Substitutions in a minibinder directed at a TlpA family reductase

The starting design is a 93-residue minibinder that lays its second and third helices, and the loop between them, against a TlpA family protein disulfide reductase from Chitinophaga. All structures and effects on binding described here are computed predictions, not laboratory measurements.

Target sequence: MSKICLITTTLLLCTCMAFSQRPIPSLKIDELEKLVQSGDTSYVLNLWATWCAPCIQEIPDFERQARELKDKPVKFIFVSLDMSDAYPRDIAAFAKRRRIRSSIVWLNEPNANSFAARIDPRWKGSIPCTIFINPKKGYRKFVEGQITKEELKKEVDALL

Starting binder sequence: DDDEDDVDYLLDDLNSIKSSSSHFFSDFLKFFKKMKRVLGKYSGVNYKELFEAENYLDKLIKERKFSISNFDKFKKMIRKFLLNVKKKLKKKK

Folding the sequences together gives this model.
């Protein structure tokens, strides 16, 4: 291959990588509910936003648990409540900068009153909040507010 | 006290946004970003009214339904949200 071909191929790959964003699905609340209703996998849903400092502070503990449990039937999903002007680019760039490796979805719900009760009837509207779901066991727990490292391990252990 | 001052500054900023310009949606989006940056530092803030207002505003922008009455409606929704946040922060003290 000529030096010109190698340079052109390298520039094209760099250009593709520069324009490529981490894929972040856009889900309605119905789609999120369907995602976690069935199967032999448990779910840890963390509701967050890029502008929420207490949300960001706890993410490393969730990522550590996700890494330790990567061979277990549990999936960690970060559900972004950012406004659409942050989707997908700002959320993806934030996730890259913060090294979030677990799945991220964007909740694209135009009616907050509709989705709030479906998150949990007890939700006071603060973030972060976390939902622990094992559909096979019929287990569901909602925690509003930051979770300590120890509380997170306890709740995840209860899922398994 | 610093958290109550933050809310008062945000109320002043909100009041300064006028609906007489074709750019008022972009000014309001900039205000949203500032407000979330300021309030996002605190734990326990109830964001339900904010999320509702943001979704309606986003829909109106995407559908290009620009009107002074729609802007005034969302400005009132955000003012109500900020006053409710101020009340909650005052009660905690």
């Amino acid at each position: 291959m000529s030096k010109i071909c190698l340079i052109t191929t390298t520039l094209l790959l760099c250009t593709c990588m520069a324009f490529s964003q981490r894929p972040i699905p856009s889900l309605k609340i119905d789609e999120l509910e369907k995602l976690v209703q069935s199967g032999d996998t448990s779910y840890v849903l963390n509701l967050w936003a890029t502008w929420c400092a207490p949300c960001i502070q706890e993410i490393p503990d969730f990522e550590r648990q996700a890494r330790e449990l990567k061979d277990k039937p549990v999936k960690f999903i970060f559900v972004s409540l950012d406004m659409s002007d942050a989707y997908p680019r700002d959320i993806a760039a934030f996730a890259k900068r913060r090294r979030i490796r677990s799945s991220i979805v964007w909740l694209n719900e135009p009616n907050a009153n509709s989705f709030a009760a479906r998150i949990d009837p007890r939700w006071k509207g603060s973030i972060p909040c976390t939902i622990f779901i094992n559909p096979k066991k019929g287990y569901r727990k909602f925690v509003e507010g930051q979770i300590t490292k120890e509380e997170l391990k306890k709740e995840v252990d209860a899922l398994l | 006290d610093d958290d109550e001052d933050d809310v008062d500054y945000l109320l002043d900023d909100l009041n300064s946004i006028k609906s007489s310009s074709s750019h008022f949606f972009s000014d309001f989006l900039k205000f949203f970003k500032k407000m979330k940056r300021v309030l996002g530092k605190y734990s326990g803030v109830n964001y339900k009214e904010l999320f509702e207002a943001e979704n309606y505003l986003d829909k109106l922008i995407k559908e290009r339904k620009f009107s002074i009455s729609n802007f005034d409606k969302f400005k009132k929704m955000i003012r109500k949200f900020l006053l409710n946040v101020k009340k909650k922060l005052k009660k905690k003290k």

From binder helix 2, K36 rests on target W51, and G40 forms a backbone hydrogen bond with target A53. In the loop, N46 bonds to the backbone of target K124. From helix 3, Y47 and F51 meet a hydrophobic patch formed by target W51, L81, W123 and I127, while E54, N55 and D58 lie near target M83 and P110. This design is the first reference, and substitutions carry forward only when they improve on the current reference.

The K48F/F51H variant is predicted to bind much less tightly than the reference. In helix 3, F48 keeps the lysine's neighbors but loses its hydrogen bond to the target W123 backbone. H51 leaves target W51, L81 and W123 and bonds to the backbone of E109 and P110. These polar contacts may be a poor exchange for a buried phenyl ring, although either substitution could be responsible.

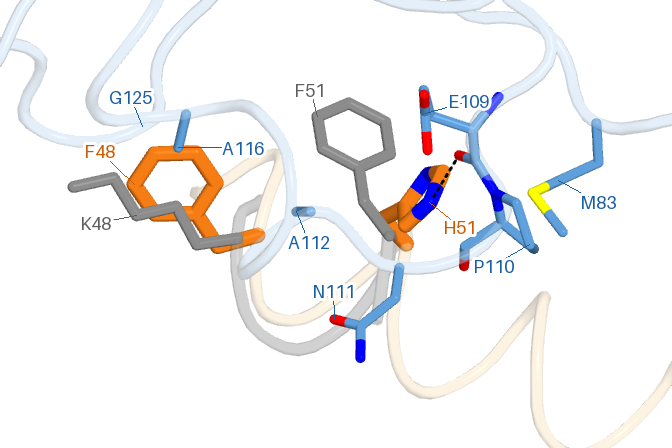
K48F and F51H near target M83, E109, P110 and A116, with old side chains gray, new ones orange and target residues blue. Dashes in these pictures mark polar contacts in a single prediction; some don't hold up in repeat predictions, and the text doesn't count them.

The next design makes the change G44H/K62Y, and the predicted outcome is a steep decline. Loop residue G44 only grazes target S126, and K62 in helix 3 has no lasting contact. The variant cannot be placed reliably on the target, so contacts offer no explanation, though the loop may need glycine's flexibility.

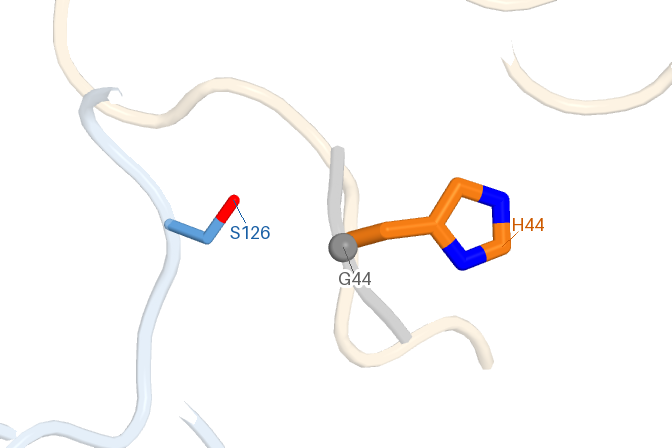
G44H beside target S126.

N55Q/K62H is expected to leave the binder far less able to bind. In the reference, N55 lies on target P110 and bonds to the E109 backbone. Glutamine carries the same amide one carbon farther out, but no dependable pose emerges to show whether that matters.

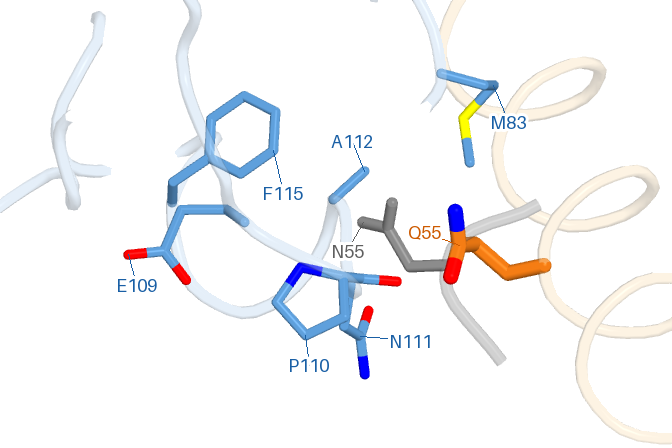
N55Q near target E109, P110 and A112.

With L29I/F51H/K62Y, predicted binding suffers badly. L29 in helix 2 only brushes target M83, and the variant's placement is uncertain. The loss of F51 from the hydrophobic patch is again a plausible cause, but K62Y has also appeared in a poor design.

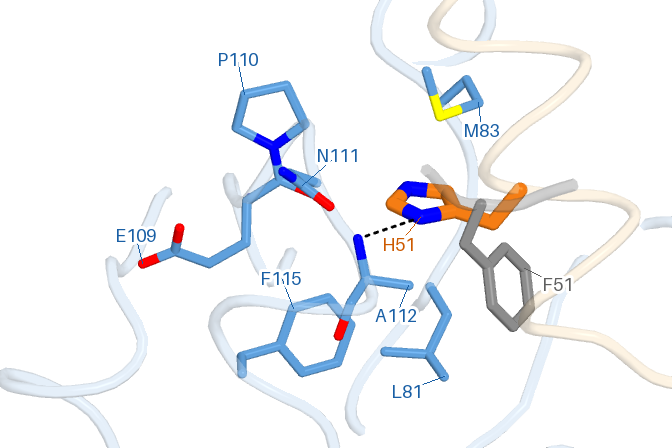
F51H near target L81, M83 and P110.

The V45I/N46E/K48L variant is predicted to bind more tightly and becomes the reference. I45, like the valine, stays at the fringe of the target loop around G125. E46 trades a hydrogen bond to the target K124 backbone for packing against that residue, whose positive charge may suit a carboxylate. L48 likewise replaces a bond to the target W123 backbone with packing on the tryptophan, a suitable partner for leucine, while binder F51 loses its own contact there. The gain cannot be assigned to any one substitution.

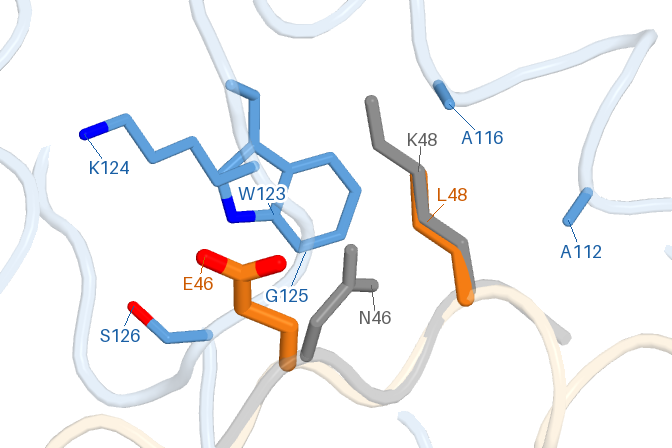
K48L and N46E near target A116, W123, K124 and G125.

When K36R/Y47Q/E54V is introduced, the computed outcome is a large decline. In the reference, K36 and Y47 both lean on target W51, Y47 also meets I127, and E54 lies against target M83. The new arrangement is unresolved, but exchanging an aromatic ring for a polar amide probably covers the hydrophobic patch poorly.

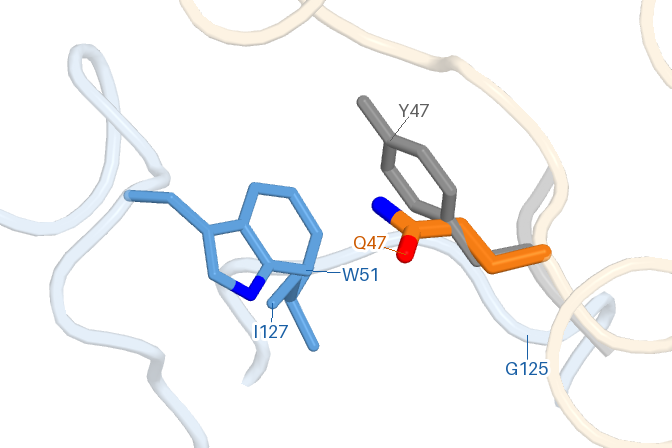
Y47Q with target W51, G125 and I127.

K41D/E54L/N55S is expected to leave the binder much less able to bind. L54 still lies on target M83, and S55 keeps the hydrogen bond to the target P110 backbone that N55 makes in this reference. D41 reverses a charge in helix 2 and loses only a glancing contact with target P54. Such small contact changes do not explain the loss.

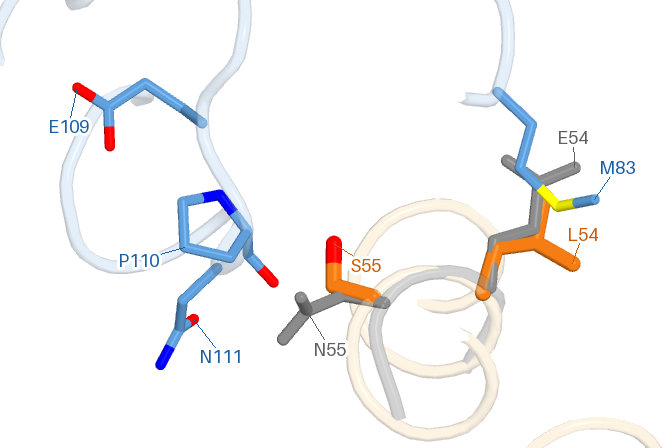
N55S and E54L near target M83, E109 and P110.

In the case of K36W/S43M/E46N, modelled binding suffers greatly. W36 stays on target W51, and loop residue M43 settles against target P54, G145 and Q146, a surface serine hardly reaches. N46 returns to bonding with the target K124 backbone, while binder Y47 loses target I127 and binder L48 loses K124. The added packing may come at the cost of fit along this target loop.

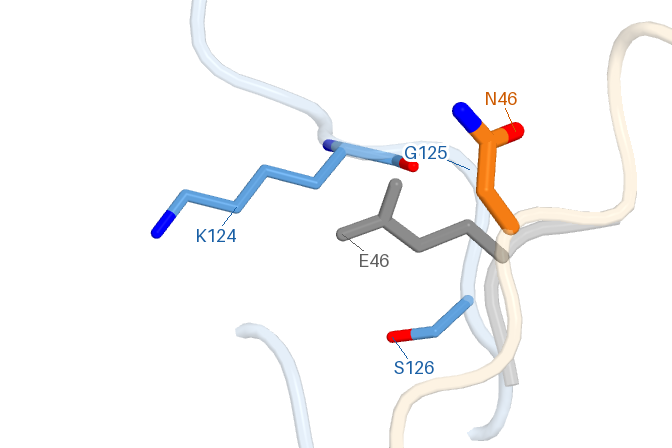
E46N beside target K124, G125 and S126.

The I45Y/D58L/K62S variant is predicted to bind far less tightly than the reference. It puts a bulky ring in the binder loop and removes the helix 3 carboxylate that bonds to target S84, a role leucine cannot fill. Either could matter, but without a trustworthy pose the cause remains open.

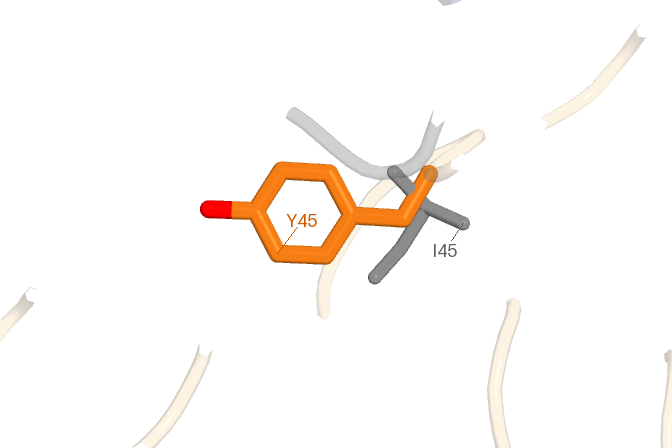
I45Y, with no target residue close enough to be drawn.

Another design introduces E46N/Y47F/E54Q, and the predicted result is a sharp decline. F47 retains the tyrosine's contacts and adds target L81, and Q54 remains on target M83. However, N46 scarcely reaches target K124, binder L48 loses K124 while gaining F115 and a backbone bond to G125, and binder F51 moves from target L81 to M83. This rearranged fit appears less favorable.

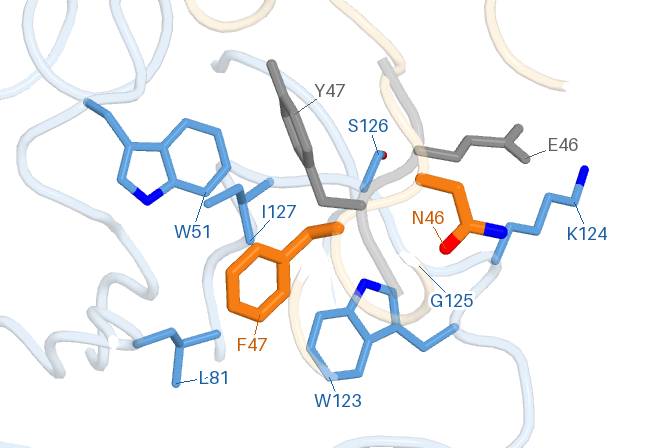
Y47F and E46N near target W51, L81, K124 and I127, with the old binder laid onto the new pose.

N55I/L57Y is expected to leave the binder better able to bind, and this design becomes the reference. I55 gives up the hydrogen bond to target P110 and sits against P110 and A112, both nonpolar. Y57, also in helix 3, reaches target M83, whereas leucine has no stable contact, and aromatic rings generally pair well with methionine. Binder F51 also regains target W123. Broader hydrophobic contact is a reasonable explanation for the pair's effect.

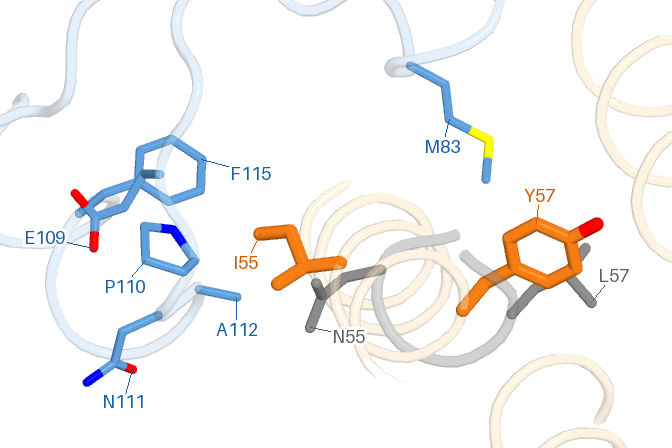
N55I and L57Y near target M83, P110 and A112.

With E46L/E54Q, predicted binding falls steeply. The two glutamates rest on target K124 and M83, respectively, and both replacements remove a negative charge. Lost attraction to K124 would fit the earlier E46N designs, but the variant's pose is too uncertain to confirm this.

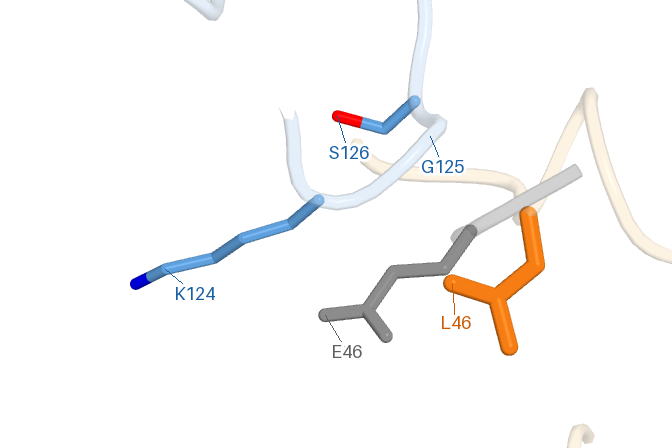
E46L beside target K124, G125 and S126.

The Y47F/I55N variant is computed to bind much less tightly than the reference. F47 keeps target W51, I127 and the backbone bond with G125, while N55 exchanges contact with target A112 for the earlier bond to P110. Binder F51 again loses target W123, and binder E52 leaves target A112 to bond with N113. Reduced packing may contribute, as may the missing tyrosine hydroxyl, although the contacts reveal no role for that group.

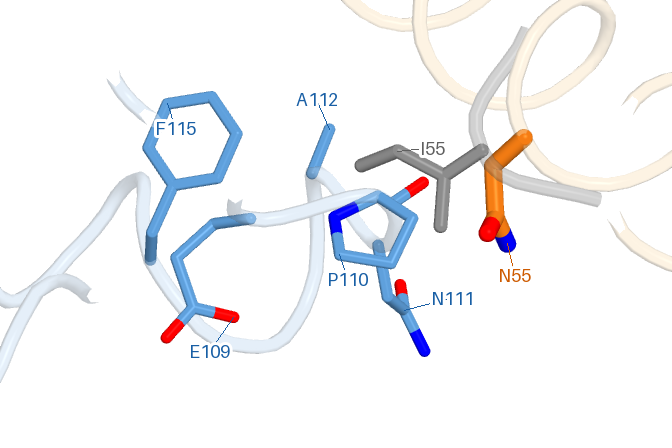
I55N near target P110, A112 and F115.

When K36M/E52K is introduced, the predicted outcome is essentially no change. M36 lies on target W51 as lysine does, suggesting that a long side chain serves here without a charge. K52 in helix 3 keeps target A112 and adds N113. Binder L48 loses much of its packing, perhaps offset by new hydrogen bonds from binder S43 to target Q146 and between the backbones of binder F51 and target A112. The reference stands.

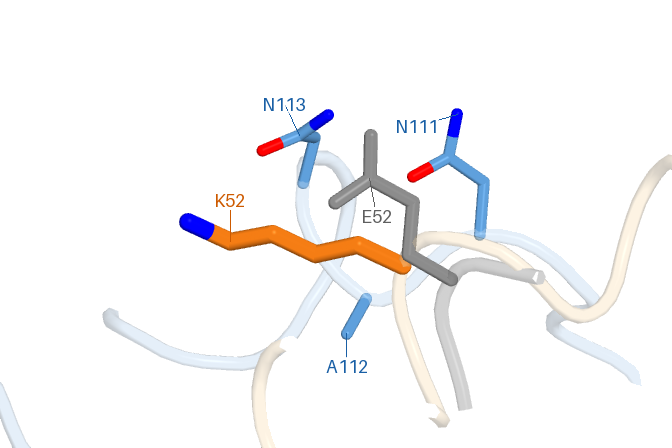
E52K near target N111, A112 and N113.

I55G/E63S is expected to leave the binder about as able to bind, and it is not carried forward. Position 63 in helix 3 has no steady contact with either side chain, and G55 gives up nearly all the packing on target P110 and A112. That packing therefore seems dispensable. The earlier gain may owe more to Y57 or to removing asparagine, and Y47F becomes a stronger suspect in the Y47F/I55N decline.

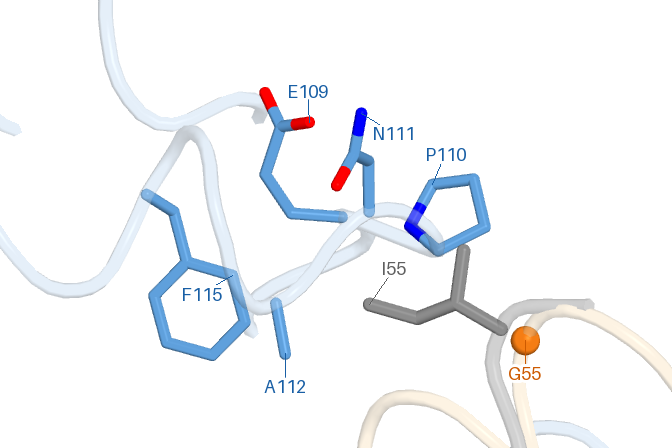
I55G near target E109, P110 and A112.

The best design overall carries V45I/N46E/K48L/N55I/L57Y. It is predicted to bind far better than the starting design, and its interface is modelled with confidence.

Final binder sequence: DDDEDDVDYLLDDLNSIKSSSSHFFSDFLKFFKKMKRVLGKYSGIEYLELFEAEIYYDKLIKERKFSISNFDKFKKMIRKFLLNVKKKLKKKK

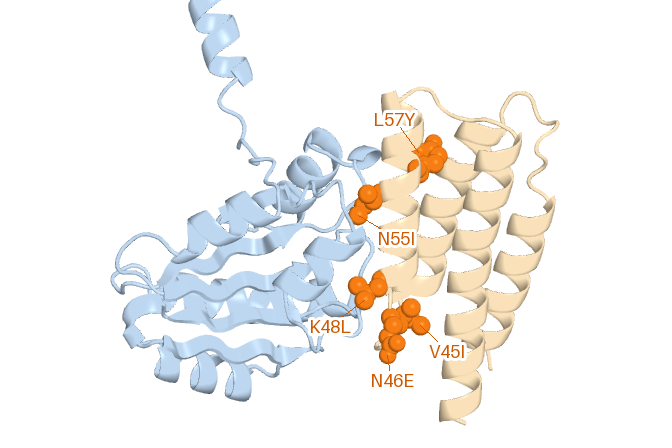
The final complex, with the target pale blue, the binder pale orange and side chains that differ from the start as orange spheres.

The predictions favor a binder with an aromatic center, Y47 and F51, covering target W51, L81, W123 and I127. Beside it they favor an acidic residue at 46 against target K124, an aliphatic one at 48 against W123, and a tyrosine at 57 that joins binder F32 and E54 on target M83. Polar links surround this core: the binder backbone at G40 and Y47 bonds to target A53 and G125, binder D58 bonds to S84, and binder K33 forms a salt bridge with D85. Binder positions 36, 52 and 55 tolerate some variation.

The predictions disfavor designs with histidine at 51, glutamine or phenylalanine at 47, or a replacement for E46 or E54. Designs that put a ring at 44 or 45 also fare poorly, as do all that replace K62, despite its lack of a steady contact. Because every substitution is made in combination, these are patterns to avoid rather than isolated effects of single residues.